# Designing a nanobody against an XRE family regulator

The target is an XRE family DNA-binding transcriptional regulator from Deinococcus reticulitermitis.

Target sequence: MGHTAMNLDMLLRLSGLSQARLAQRTGLRPGTVSALASGKARGIQFDTLTRILDGLWDELGKPFGVENLLHYESERHETLPDGRVIATDQYGLRYYLEEDGLYRPVPRRRL

Starting nanobody, numbered sequentially like the target: QVQLQESGGGLVQPGGSLRLSCAASGTYSLEFRAGWYRQAPGKERELVASIAFNGRTKYAESVEGRFTISRDNVKNTLYLQMNSLKPEDTAMYYCRDDFFDSWGQGTQVTVSS

Every structure here is computed, and each verdict on binding comes from scoring a predicted interface, with nothing measured.

## T57A

The binder's Thr57, in CDR2, rests on the target's Gly83 and hydrogen bonds to the backbone from Asp82 to Arg84. What happens when alanine takes away its hydroxyl?

Predicted affinity hardly moves, so the starting design stays. Ala57 still lies against Gly83 and bonds with it backbone to backbone, which suggests the hydroxyl is dispensable.

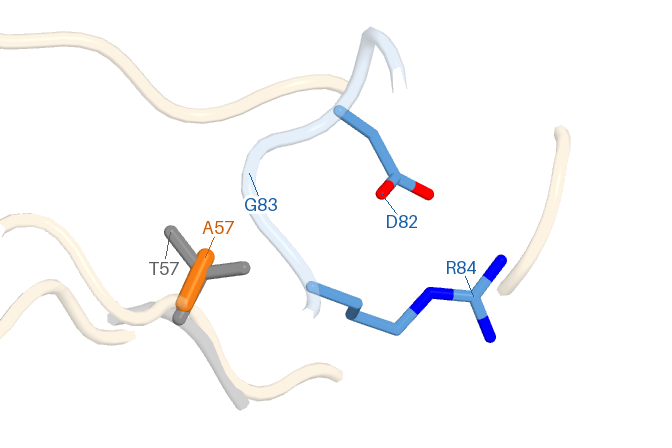
T57A beside the target's Asp82, Gly83 and Arg84, with the old side chain gray, the new one orange and target residues blue. Dashes in these pictures mark polar contacts in a single prediction; the discussion ignores those that don't recur across predictions.

## E31I

In CDR1, the binder's Glu31 forms a salt bridge with Arg13 on a target helix. Can hydrophobic isoleucine take its place?

Predicted affinity falls sharply, and the mutation is dropped. The model cannot place this mutant reliably, probably because isoleucine offers no charge to pair with the arginine.

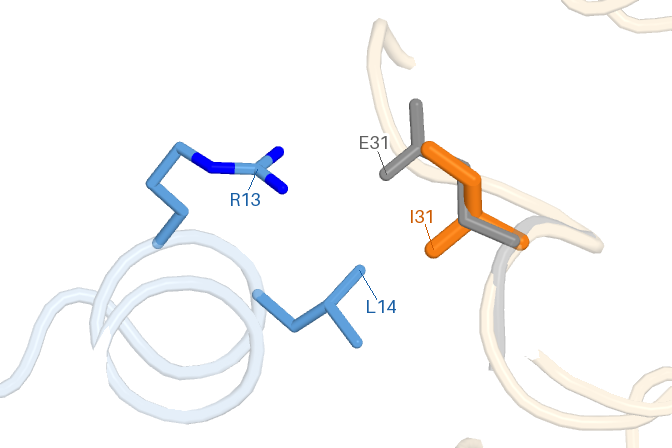
E31I laid onto the earlier design's pose, near the target's Arg13 and Leu14.

## Y28N

The binder's Tyr28, also in CDR1, only grazes the target's Leu14. What does a smaller, polar asparagine do here?

Predicted affinity rises, making this the best design so far. Asn28 is just as peripheral, but the binder's Thr27 now meets Leu14 and its Phe99 reaches the target's Leu11, while its Arg33 loses a salt bridge to the target's Glu99. Removing the ring may let neighbouring residues settle against the helix.

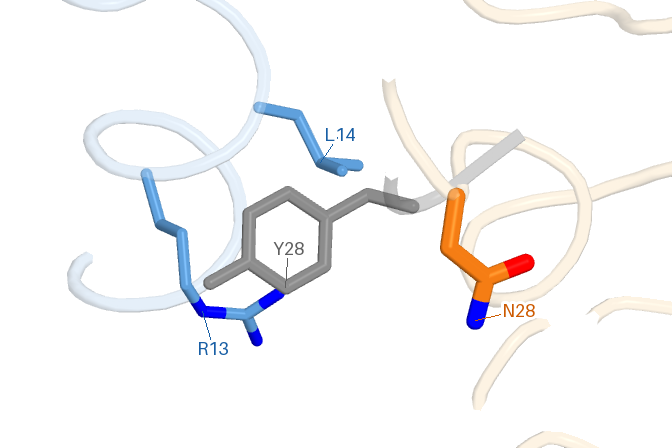
Y28N with the target's Arg13 and Leu14.

## S29M/R33K

In this design's CDR1, Ser29 brushes the target's Leu14, and Arg33 skims its Asn68 and Glu99. How do methionine and lysine fare?

The mutant scores about the same and is set aside. Lys33 forms a salt bridge with Glu99, but Met29 finds no stable partner. The binder's Asn28 gains contacts with Arg13 and Leu14 as Thr27 leaves Leu14, so gains and losses may cancel.

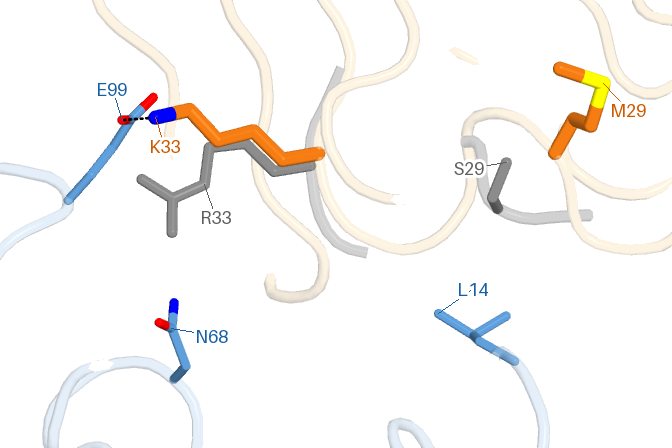
S29M/R33K with the target's Leu14, Asn68 and Glu99.

## F53Y

The binder's Phe53, in CDR2, lies against the target's Asn7, Met10 and His71. Does adding a hydroxyl matter?

Predicted affinity is essentially unchanged, and phenylalanine stays. Tyr53 keeps those contacts, reaches the target's Asn68, and hydrogen bonds to His71 and the Glu67 backbone. The new bonds may only repay the cost of burying a polar group.

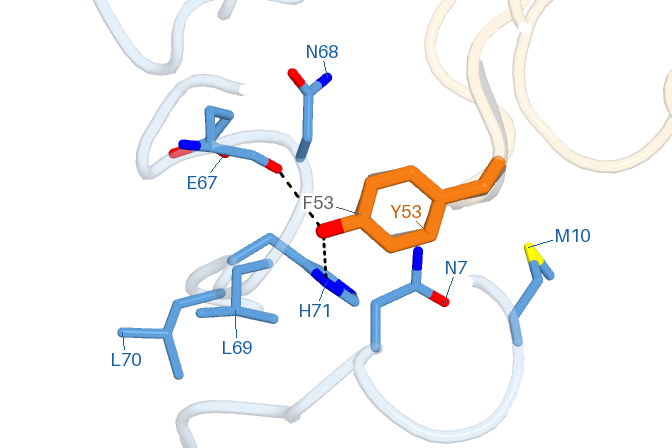
F53Y among the target's Asn7, Met10 and Glu67 through His71.

## E31L/D101G

The binder's Glu31 now touches the target's Met10 as well as pairing with Arg13, and Asp101 in CDR3 pairs with the target's Lys62. What follows if they become leucine and glycine?

The mutant is far less likely to bind, by the model, and is discarded. No dependable arrangement emerges. Neither replacement can form a salt bridge, and losing Glu31 could be explanation enough.

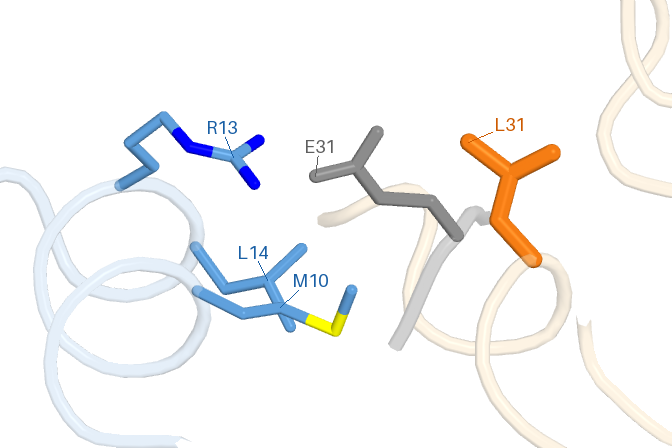
E31L, from this double mutant, near the target's Met10, Arg13 and Leu14.

## E31A/D101F

Suppose the binder's partners for Arg13 and Lys62 become a small alanine and an aromatic phenylalanine instead. Does that combination suit the target?

Predicted affinity decreases steeply, and neither mutation is kept. The binding geometry is again uncertain. Lost charge pairing is the likely cause, though the share due to Asp101 cannot be separated.

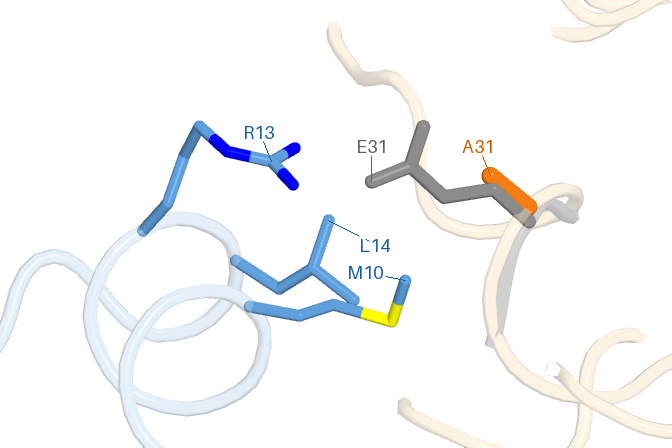
E31A laid onto the earlier design's pose, beside the target's Met10, Arg13 and Leu14.

## D98E

In CDR3, the binder's Asp98 hydrogen bonds through its backbone to the target's Lys62. What does a longer acid change?

The score shows no real difference, so aspartate remains. Glu98 makes the same bond, as one would expect of a contact that uses the main chain.

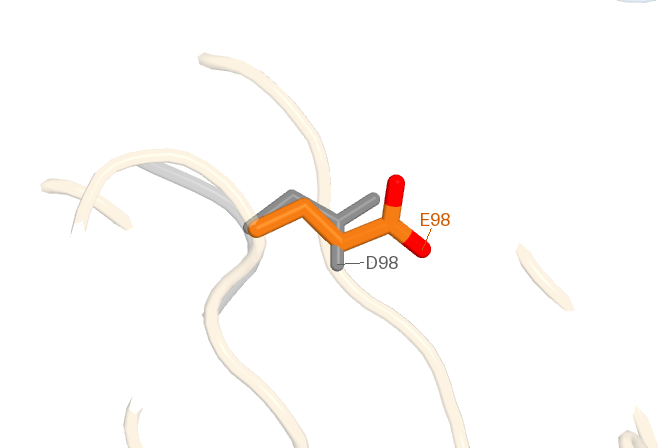
D98E, with no target residue close enough to be drawn.

## E31R/F53M

The binder's Glu31 pairs with the target's Arg13, while Phe53 contacts Asn7, Met10 and His71. What if the charge is reversed and the ring becomes a flexible methionine?

This mutant is greatly inferior by the score and is left behind. Arg31 touches Met10 but has no salt bridge, and Met53 contacts the target's Met10 and Leu11, giving up Asn7 and His71. Repulsion from Arg13 is plausible, but either mutation could contribute.

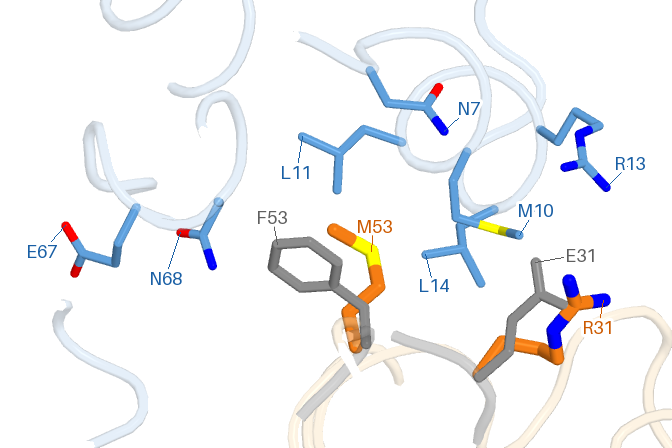
E31R/F53M with target residues including Asn7, Met10, Leu11 and Arg13.

## F53Y/N54T

Next to the binder's Phe53 and its contacts with Asn7, Met10 and His71, Asn54 sits just within reach of the target's His71 and Glu73. How do tyrosine and threonine behave together?

The pair is expected to enhance affinity and joins Y28N in the best design so far. Tyr53 repeats its bonds to His71 and the Glu67 backbone, and Thr54 nestles against His71. Since F53Y alone was neutral, threonine seems to make the difference, by itself or in concert with tyrosine.

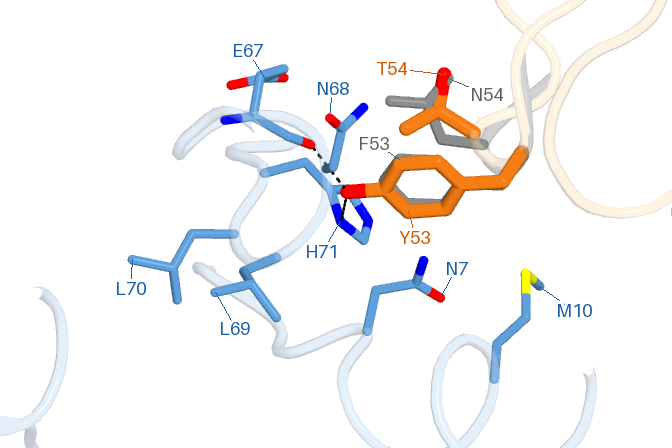
F53Y/N54T beside the target's Asn7, Met10 and Glu67 through His71.

## S50R

The binder's Ser50, in CDR2, hydrogen bonds to Glu99 in a target loop. What comes of offering that acid an arginine?

Predicted affinity holds level, and serine is retained. Arg50 does form a salt bridge with Glu99, but the binder's Phe32 loses touch with the target's Leu14, perhaps offsetting it.

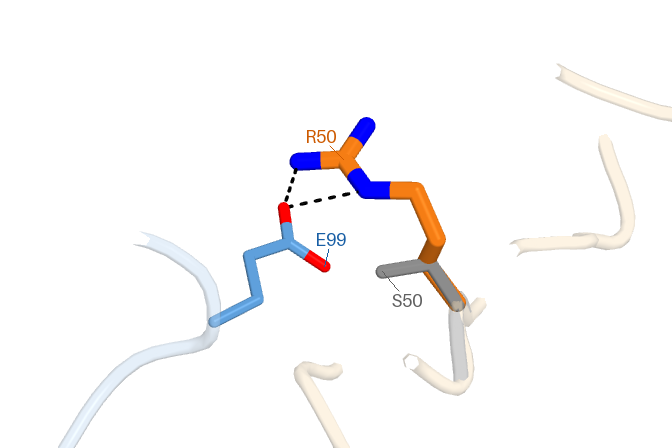
S50R with the target's Glu99.

## T57Y

Back at the target's Asp82 to Arg84 backbone, the binder's Thr57 makes hydrogen bonds and leans on Gly83. How does a large tyrosine fit?

Predicted affinity falls, so threonine stays. Tyr57 touches Gly83 and Arg84, but its hydrogen bonding shifts to the backbone of the target's Glu99. The binder's Tyr59 and Thr68 no longer lean on Asp82, and its Glu64 loses a bond to the target's Tyr96. The ring probably crowds this close approach.

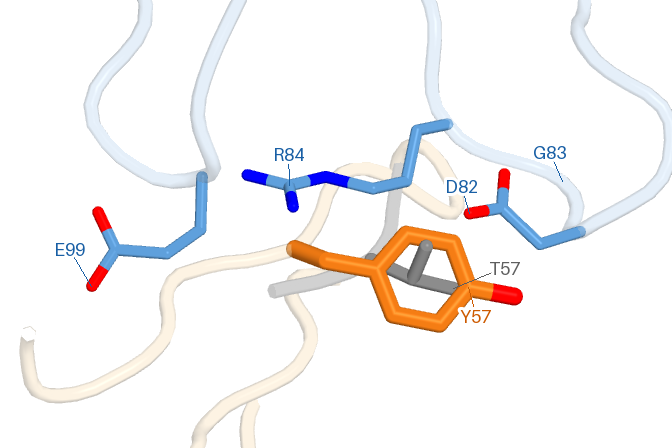
T57Y near the target's Asp82, Gly83, Arg84 and Glu99.

## F32Y

The binder's Phe32, in CDR1, sits in a largely hydrophobic patch formed by the target's Met10, Leu11, Leu14, Phe64 and Asn68. What does a hydroxyl do there?

The model rates the two about equally, and phenylalanine is kept. Tyr32 holds on to the methionine and leucines, loses Phe64 and hydrogen bonds to Asn68, apparently an even trade.

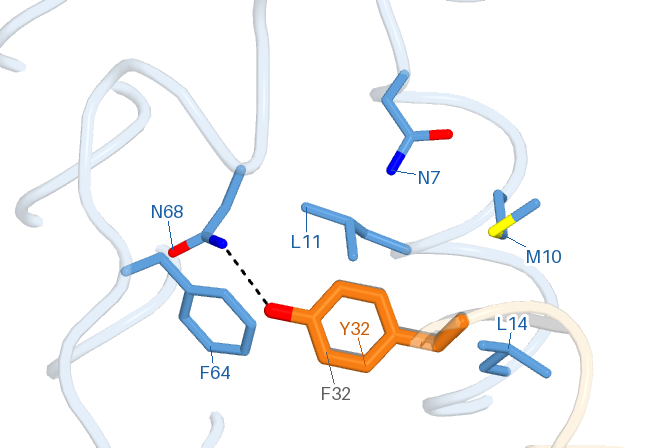
F32Y among target residues including Met10, Leu11, Leu14, Phe64 and Asn68.

## E31S

The binder's Glu31 still lies against Met10 and pairs with Arg13. Can serine, polar but uncharged, serve instead?

The mutation is expected to reduce affinity greatly and is not adopted. The model finds no trustworthy placement, suggesting that a short polar group cannot replace glutamate's reach and charge.

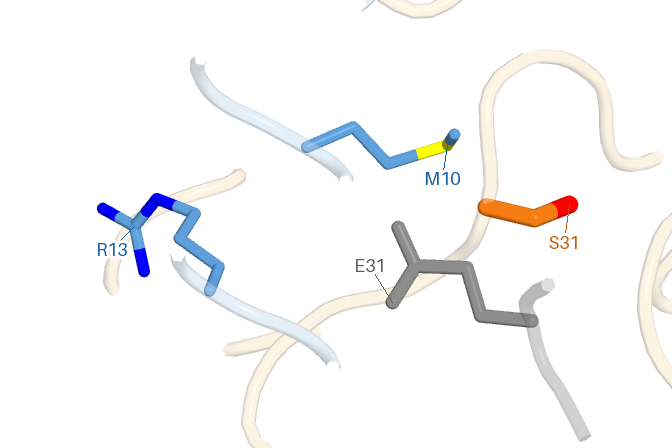
E31S with the target's Met10 and Arg13.

## E31A/Y53F

This mutant trims the binder's Glu31, the partner of Arg13, and strips the hydroxyl from Tyr53, which bonds to the target's Glu67 and His71. How does the interface respond?

Predicted affinity decreases markedly, and both mutations are rejected. The binder shifts, Ala31 scarcely reaches Met10, and Phe53 retains only Met10 and His71. Earlier mutants point to the missing glutamate as the likelier cause, though this pair does not isolate it.

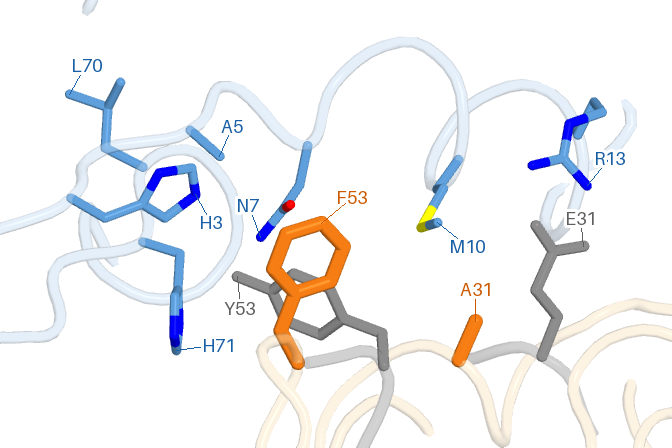
E31A/Y53F with target residues including Asn7, Met10, Arg13 and His71.

## T57S

Serine keeps the hydroxyl of the binder's Thr57 but lacks its methyl group. Does that matter against the target's Asp82 to Arg84 backbone?

Predicted affinity is much the same, so threonine carries on. Like alanine, Ser57 keeps only the contact and main-chain bond with Gly83. Small size seems more important here than side-chain hydrogen bonding.

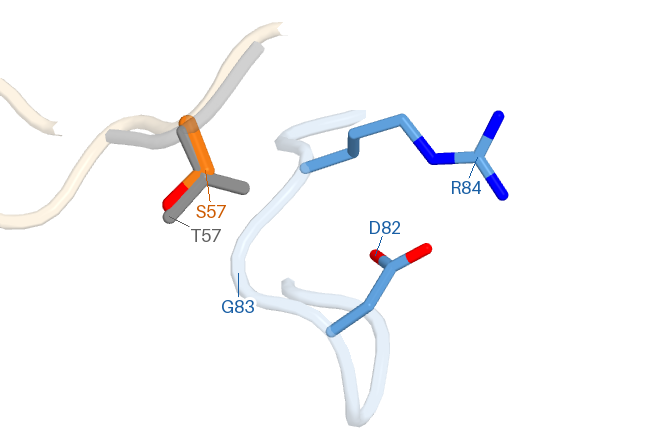
T57S beside the target's Asp82, Gly83 and Arg84.

## A52G

The binder's Ala52, in CDR2, presses its methyl group against the target's Glu99. What happens with no side chain at all?

Predicted affinity increases, and the mutation is kept. Gly52 has little contact with Glu99, and the binder's Ser50 loses its bond to that residue. However, the binder's Lys58 now meets the target's Glu98, and its Glu31 reaches Leu14. Extra room or flexibility may permit this adjustment, though the local contacts alone do not explain the gain.

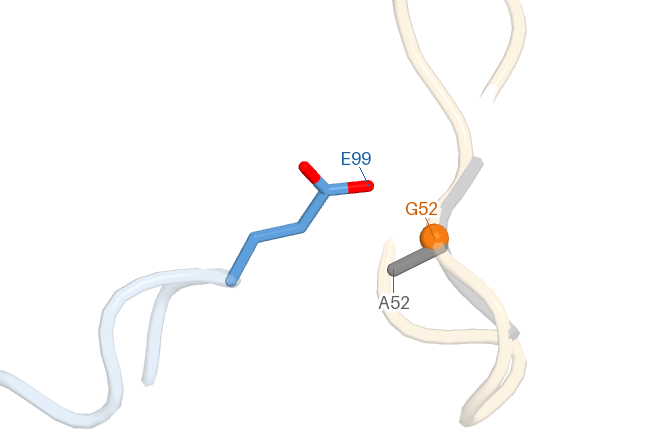
A52G next to the target's Glu99.

## What this target wants from a binder

The best design overall carries Y28N/A52G/F53Y/N54T. Its interface is confidently modelled, and its predicted affinity is far above that of the start.

Final sequence: QVQLQESGGGLVQPGGSLRLSCAASGTNSLEFRAGWYRQAPGKERELVASIGYTGRTKYAESVEGRFTISRDNVKNTLYLQMNSLKPEDTAMYYCRDDFFDSWGQGTQVTVSS

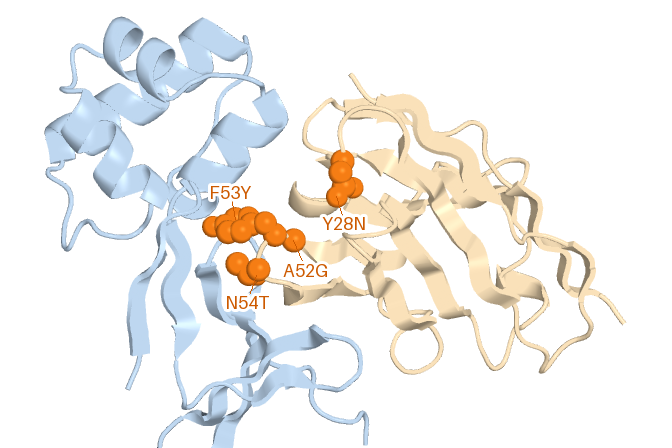
The final complex, with the target pale blue, the binder pale orange and side chains that differ from the start as orange spheres.

Above all, the predictions favor glutamate at binder position 31, opposite the target's Arg13. Every mutant lacking it scores far lower, whether the replacement is hydrophobic, small or positive.

Nearby, they favor aromatic side chains. The binder's Phe32 and Phe99 cover the target's Leu11 and Leu14, and position 53 spans Met10 and His71. Phenylalanine and tyrosine score alike when swapped singly at 32 or 53. The preferred surroundings are compact, with asparagine at 28, glycine at 52 and threonine at 54 alongside Tyr53.

Against the target's Gly83, binder position 57 does best with a small residue such as threonine, serine or alanine. The modelled interface also uses the binder's Tyr59 and framework Glu64 at the target's Arg84, Lys58 at Glu98, and Asp101 at Lys62, although none was mutated alone.

The predictions argue against losing the acid at 31 or adding bulk at 57, and they show no clear reward for extra salt bridges to the target's Glu99.